# A minibinder against an ArsR family regulator

The binder covers a surface where helices and loops of the target lie beside a β-strand. The helices present leucine side chains for packing, while the strand offers backbone groups for hydrogen bonding. The target is an ArsR family transcriptional regulator from Limnoglobus roseus, and the binder is a 78-residue minibinder.

Target sequence: MADNKPTPTDDRRLSEQLGAVAEPTRLRIIRLLTSGPRSVGQIADGVKVEMVNASHHLRLLTRAGVLTDTKKGRHVEYRFADGVFEPATGGPHLGTLHLDSCRLTIEG

Starting design: DDDDYNVMADIDIEVDEDGDVEVEVEAFDKDGDQVDLDIDVEIDEDDRTATITVGDLTFEFDLNSIRGFLDAVVYFNQ

Backbone model:
């Protein structure tokens, strides 16, 4: 076994956040949500996965603090948590995700 | 093949007790072979930021918030 030292608690949190966002399906969900809130069904259709798979990804993104969910009547909508997404003011990218100690630029 | 990754990037950032920073980024294809990808690492000591560009992704890390080291794995298509 290689000698692996555990990361400090704060660095472990950031590493877990990065793992949640840096996955192809979750990045597609993020790109979809840059244009506004969506239901689970709209997300599943938009990224072409089954509803249960979309729900799994959304749960991971919500646990990481990237997304939040809101009840709209009998439906649940997902959107970026407050302060996380900063829309682009111009240029080729869609915006920036503000994570704990990292900013991730989303290209369009 | 937009849903499949073709690059895995391993990002390692270490900040020692004096605040000195080392950044290493390695990229691998799906077979696990190391690839020579356009990876740009810029360290701004005055702003205490590390900017890492891998493919379409740009990460900007706040070095004042890293206590020790950070190891992250990123999957993407380019």
């Amino acid at each position: 076994m290689a000698d692996n030292k555990p990361t400090p608690t704060d660095d472990r949190r950031l590493s877990e956040q990065l793992g949640a966002v840096a996955e192809p399906t979750r990045l597609r969900i993020i790109r979809l949500l840059t244009s506004g809130p969506r239901s689970v069904g709209q997300i599943a259709d938009g990224v072409k996965v089954e509803m249960v798979n979309a729900s799994h990804h959304l749960r991971l993104l919500t646990r990481a603090g990237v997304l939040t969910d809101t009840k709209k009547g009998r439906h649940v909508e997902y959107r970026f948590a407050d302060g996380v997404f900063e829309p682009a003011t111009g240029g080729p990218h869609l915006g920036t995700l503000h994570l704990d100690s990292c900013r991730l630029t989303i290209e369009g | 093949d937009d849903d499949d990754y073709n690059v895995m990037a391993d990002i390692d950032i270490e900040v020692d007790e004096d605040g000195d920073v080392e950044v290493e980024v390695e990229a691998f294809d799906k077979d696990g072979d190391q690839v020579d990808l356009d990876i740009d690492v810029e360290i701004d000591e005055d702003d205490r930021t590390a900017t890492i560009t891998v493919g379409d992704l740009t990460f900007e890390f706040d070095l004042n918030s890293i206590r020790g080291f950070l190891d992250a794995v990123v999957y993407f298509n380019q």

Two binder strands make most of the starting interface. In strand 5, T58, E60 and D62 pair backbone to backbone with target T105, R103 and S101. The alternating binder residues L57, F59 and F61 pack into a patch formed by target L14, L18, C102 and L104. Strand 6 runs along the target from D11 to A22.

All structures and changes in binding here are computed predictions, unconfirmed by measurement. Each candidate is made from, and compared with, the best design so far, called the incumbent.

## 1. Candidate L70->F + Y75->F

In the prediction, L70->F + Y75->F seems not to matter for binding. Both edits lie in strand 6. F70 keeps the leucine's packing against target D11, L14 and S15 and also reaches L18. F75 keeps its backbone hydrogen bond to target A22 and adds another to E23. These extra contacts bring no clear advantage, so the starting design stays.

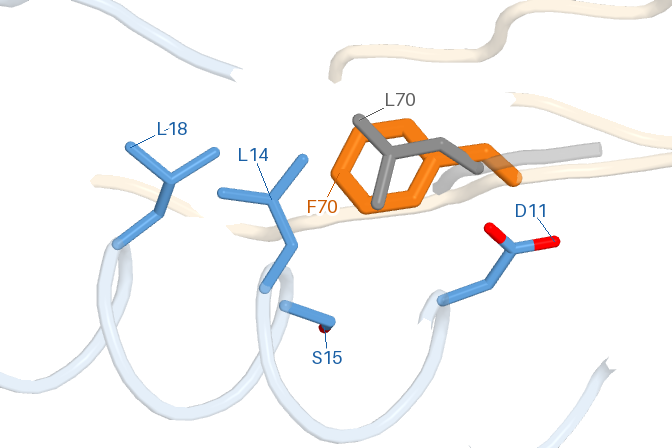
L70->F beside target D11, L14, S15 and L18, with the old side chain gray, the new one orange and target residues blue. These views use one predicted model apiece and draw its polar contacts as dashes; the text goes by what most predictions agree on, which may be fewer bonds.

## 2. Candidate I66->Y

What I66->Y produces is weaker predicted binding. The isoleucine sits in a loop and only grazes target D11. The tyrosine variant cannot be placed reliably on the target, so contacts do not explain the loss. I66 stays.

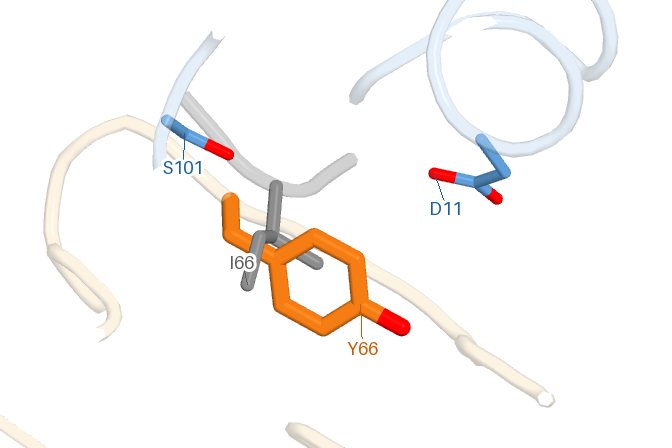
I66->Y with target D11 and S101.

## 3. Candidate L57->W

Grafting L57->W onto the incumbent loosens its modelled grip. L57, in strand 5, rests against target L104, whereas the variant has no dependable binding geometry. The much larger indole ring may not fit there, and the edit is dropped.

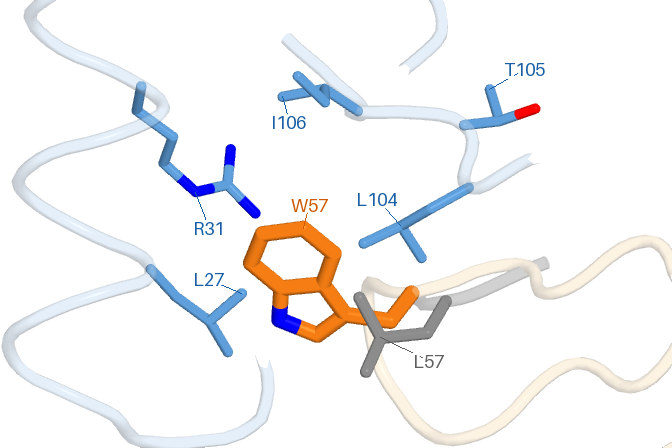
L57->W with target L27, R31, L104, T105 and I106.

## 4. Candidate E60->L

For E60->L, the computed verdict is an impaired binder. E60 pairs with the backbone of target R103, lies against its side chain and forms a salt bridge with it. The variant's placement is uncertain, but leucine cannot supply that charge pairing, a likely cost. E60 is kept.

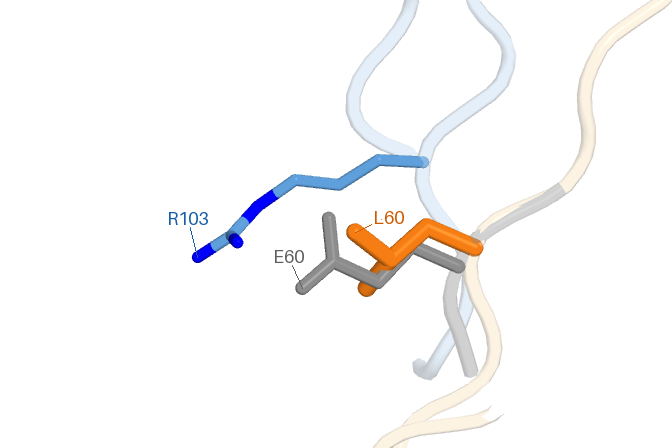
E60->L with target R103.

## 5. Candidate T58->Y

Calculations indicate that T58->Y disfavors complex formation. T58 pairs with the backbone of target T105, and no trustworthy arrangement emerges with tyrosine. Either residue could make backbone bonds, so the ring's bulk may be the difficulty. T58 remains.

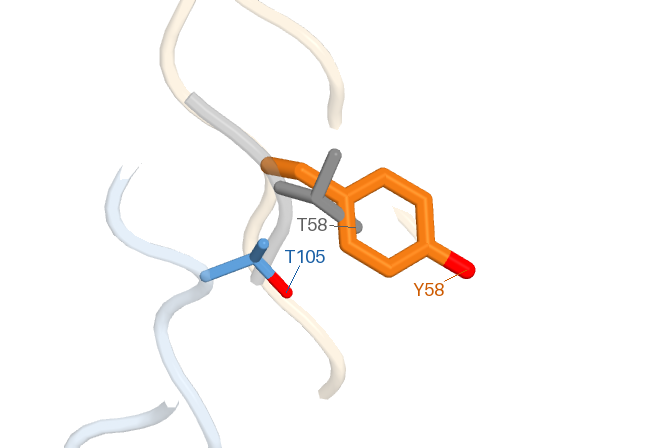
T58->Y with target T105.

## 6. Candidate F61->N

F61->N seems to hurt predicted binding. The phenylalanine in strand 5 nestles against target L14, L18 and C102, while the asparagine's contacts cannot be assigned with confidence. A small polar amide is probably a poor match for this nonpolar patch. The incumbent stands.

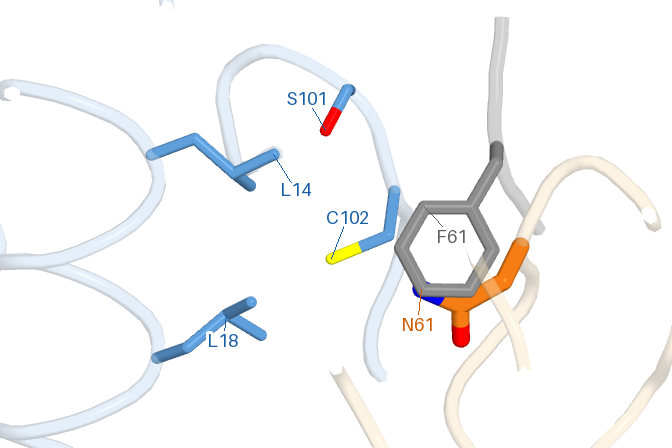
F61->N with target L14, L18, S101 and C102.

## 7. Candidate L57->I

The expected result of L57->I is weaker binding. Leucine contacts target L104, but its isomer leaves the complex poorly defined. Since both isoleucine and tryptophan fare worse, shape appears to matter as well as size: isoleucine branches closer to the backbone. L57 is retained.

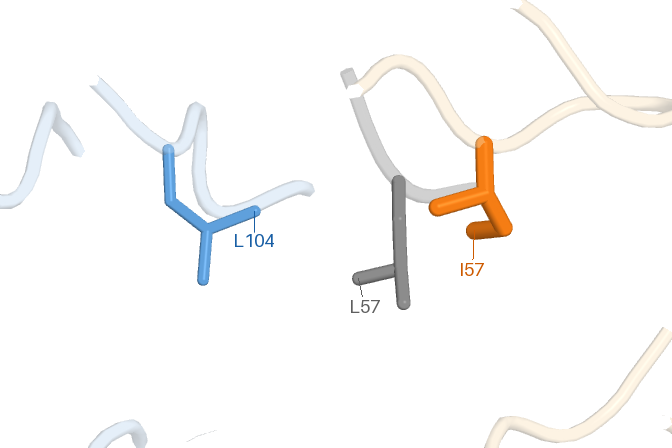
L57->I near target L104, with the variant laid onto the earlier design's pose.

## 8. Candidate A72->N

Adding A72->N leaves the incumbent's predicted grip about the same. In strand 6, alanine touches target L18. Asparagine keeps that contact and also packs against and hydrogen-bonds to target S15. The new bond may only repay the cost of stripping water from the amide. A72 stays.

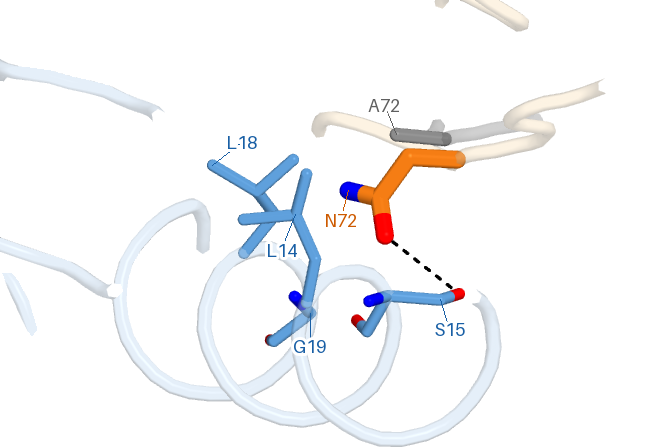
A72->N with target L14, S15, L18 and G19.

## 9. Candidate E60->I

The E60->I variant is predicted to be a poorer binder. Isoleucine generally suits β-strands, but it cannot replace glutamate's salt bridge to target R103, and the variant finds no convincing placement. Together with the leucine result, this suggests that the charge matters. The edit is discarded.

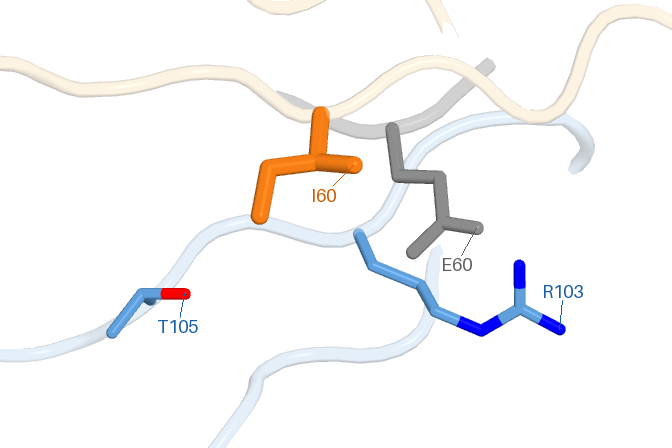
E60->I with target R103 and T105.

## 10. Candidate F61->L

By calculation, F61->L makes complex formation less favorable. Phenylalanine spans target L14, L18 and C102, whereas the leucine variant's position is unresolved. Nonpolar character alone seems insufficient, and the ring's reach and flat face may be needed. F61 is kept.

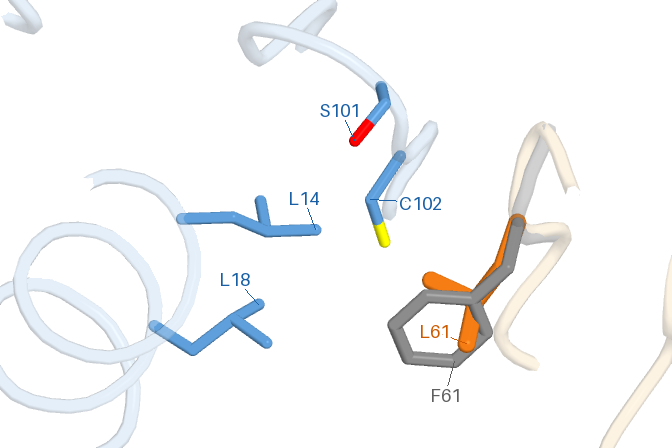
F61->L near target L14, L18, S101 and C102, with the variant laid onto the earlier design's pose.

## 11. Candidate D2->A + D33->N

D2->A + D33->N seems to help binding in the model. Neither loop aspartate has a steady target contact beforehand. A2 now packs against target E23, while N33 still has no lasting partner. Nearby, binder D1 gains hydrogen bonds to target R26 and H56, and binder D3 gains a backbone bond to target E23.

Removing negative charge may let the acidic N-terminus settle beside that glutamate, but neither edit can be credited alone. Both enter the new incumbent.

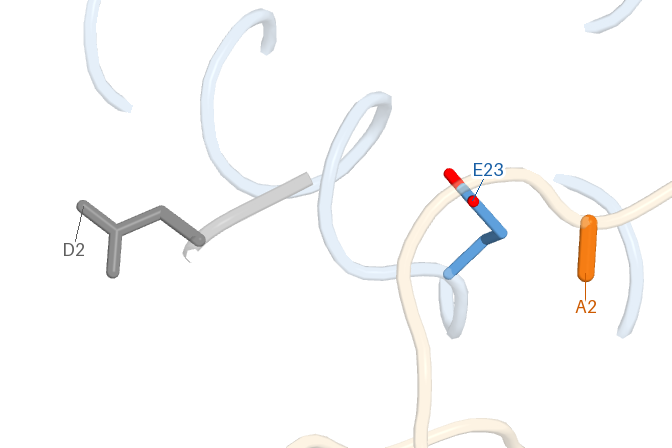
D2->A near target E23, with the old binder laid onto the new pose.

## 12. Candidate D56->G

D56->G produces tighter predicted binding. The aspartate, in the loop before strand 5, only brushes target R31 and E107, and glycine makes no steady contact. Elsewhere, binder D3 gains packing against target H57, while binder A2 loses its contact with target E23. Glycine's backbone freedom may ease the turn into the strand, though the contacts do not establish this. The edit is carried forward.

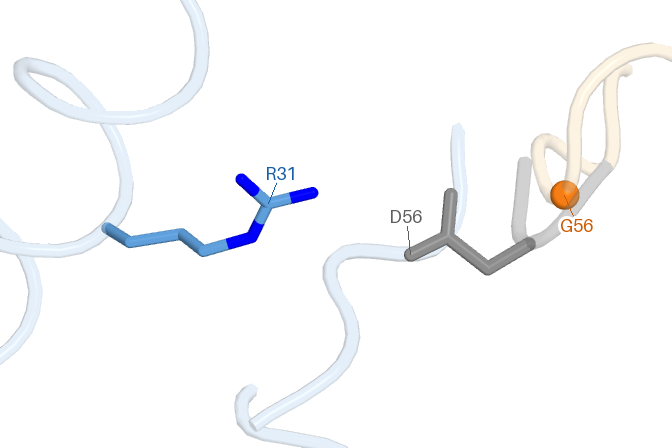
D56->G with target R31.

## 13. Candidate N77->Y

Placing N77->Y on the incumbent greatly loosens its computed grip. The asparagine, in the C-terminal loop, skims target P24, whereas tyrosine packs against both E23 and P24. Binder L57 also regains contact with target L104.

However, binder D3 loses a hydrogen bond to target H57, binder D4 a salt bridge to target R28, and binder F59 its packing against target A22. The ring may win its local contacts by disturbing the wider interface. N77 stays.

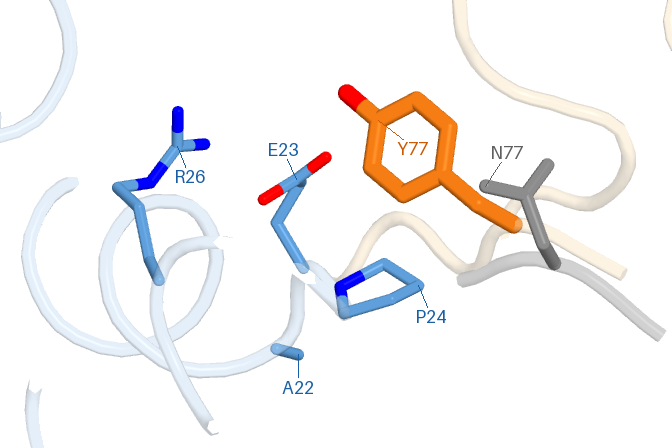
N77->Y near target A22, E23, P24 and R26, with the old binder laid onto the new pose.

## 14. Candidate F61->I + D62->N

The predicted verdict on F61->I + D62->N is a severely impaired binder. I61 touches target L14 but gives up L18 and C102, and binder F59 also loses target C102. N62 preserves the aspartate's backbone pairing and packing with target S101. Losing the ring is a plausible cause, consistent with the other edits at position 61, but D62->N could contribute. Neither is kept.

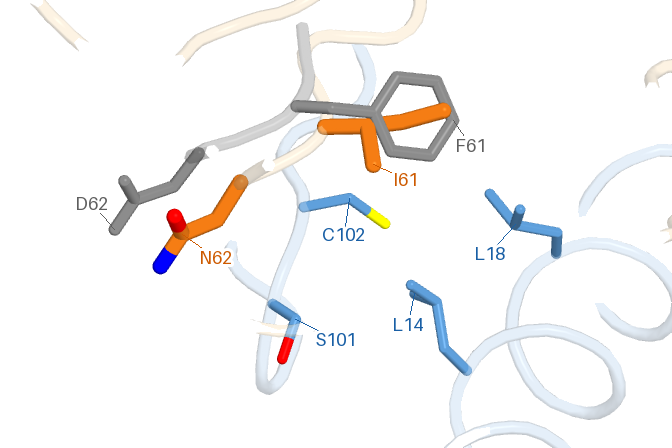
F61->I + D62->N with target L14, L18, S101 and C102.

## 15. Candidate F76->L

F76->L appears to help predicted binding. At this strand 6 position, both side chains make only glancing contact with target P24, so the contacts leave the gain unexplained. This candidate becomes the incumbent.

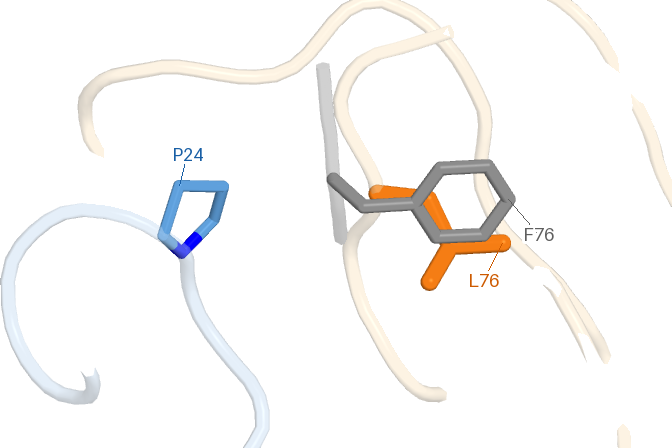
F76->L with target P24.

## 16. Candidate V74->I

What V74->I yields is tighter modelled binding. Both residues pack against target A22, and binder A72, also in strand 6, now reaches target S15. The extra carbon may seat the strand more snugly while preserving the β-branching that strands favor. I74 is adopted.

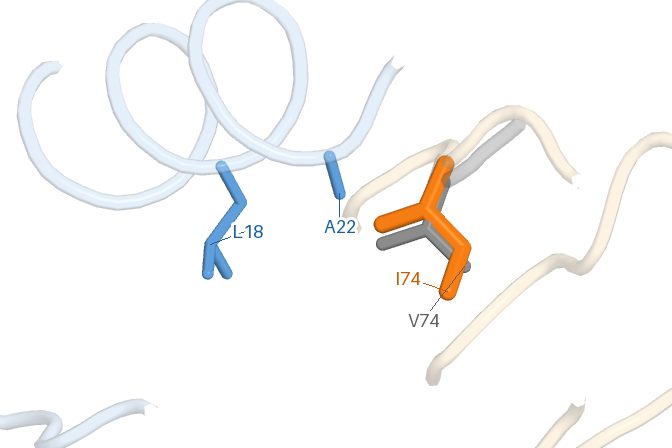
V74->I with target L18 and A22.

## 17. Candidate A2->D + D40->S

Introducing A2->D + D40->S leaves the expected grip essentially unchanged. In this incumbent A2 again touches target E23, but the restored aspartate has no steady partner. Position 40, in strand 3, has none before or after. Binder D1 loses its hydrogen bond to target R26, and binder D3 those to target E23 and N53. A new bond from binder D4 to target T25 may compensate. The incumbent stands.

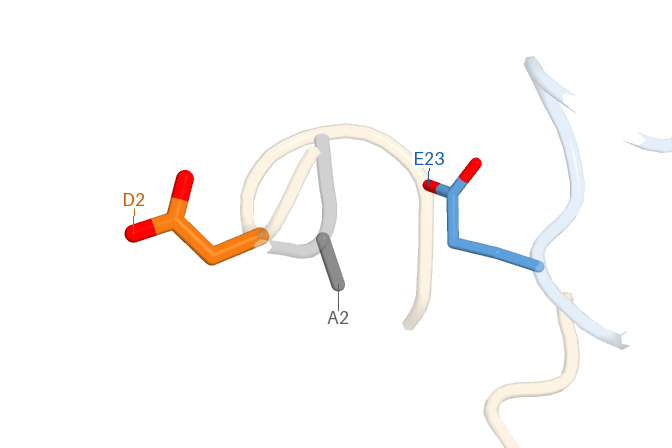
A2->D with target E23.

## 18. Candidate A2->D

Calculations indicate that A2->D alone is roughly neutral toward complex formation. Alanine's packing against target E23 gives way to a close approach of like charges, perhaps offset by a hydrogen bond from D2 to target H57. The neighboring hydrogen bonds rearrange as in candidate 17. Alanine thus seems dispensable in this background, which cautions against crediting it with the gain in candidate 11. A2 stays.

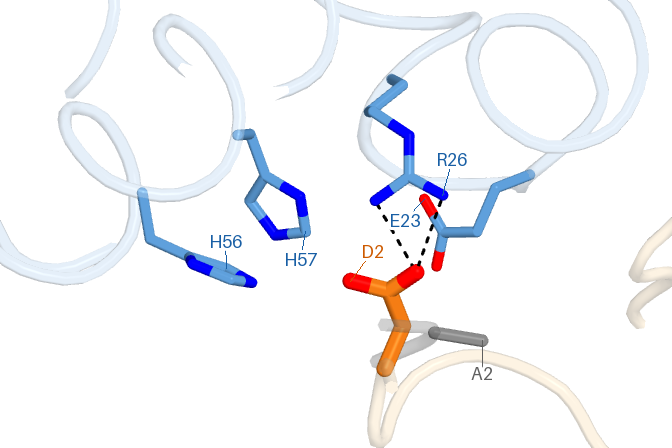
A2->D with target E23, R26, H56 and H57.

## The final design

The best design is candidate 16, which carries D2->A + D33->N + D56->G + V74->I + F76->L. It is predicted to bind far better than the start, and its interface is modelled with confidence.

Final sequence: DADDYNVMADIDIEVDEDGDVEVEVEAFDKDGNQVDLDIDVEIDEDDRTATITVGGLTFEFDLNSIRGFLDAVIYLNQ

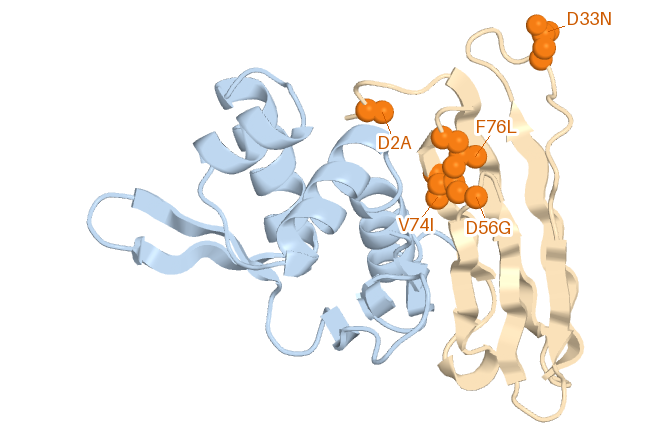
The final complex, with the target pale blue, the binder pale orange and side chains that differ from the start as orange spheres.

## What this target wants from a binder

The predictions favor a binder strand that pairs with target S101, R103 and T105. Among the residues tried, they prefer phenylalanine at binder position 61 for the nonpolar patch, glutamate at 60 opposite target R103, threonine at 58, and leucine at 57, which ends up against target L27. Binder F59 packs broadly but is never edited.

Around this core, they favor glycine at binder position 56, isoleucine at 74 against target A22, and leucine at 76. The binder's N-terminus adds polar contacts with target E23, R26, N53, H56 and H57, and accepts either alanine or aspartate at position 2.

The predictions argue against bulky aromatics at binder positions 57, 58, 66 and 77, against nonpolar replacements for E60, and against removing the ring of F61. Extra contacts at binder positions 70, 72 and 75 bring no clear predicted benefit, so a new contact is best judged by how the whole interface responds.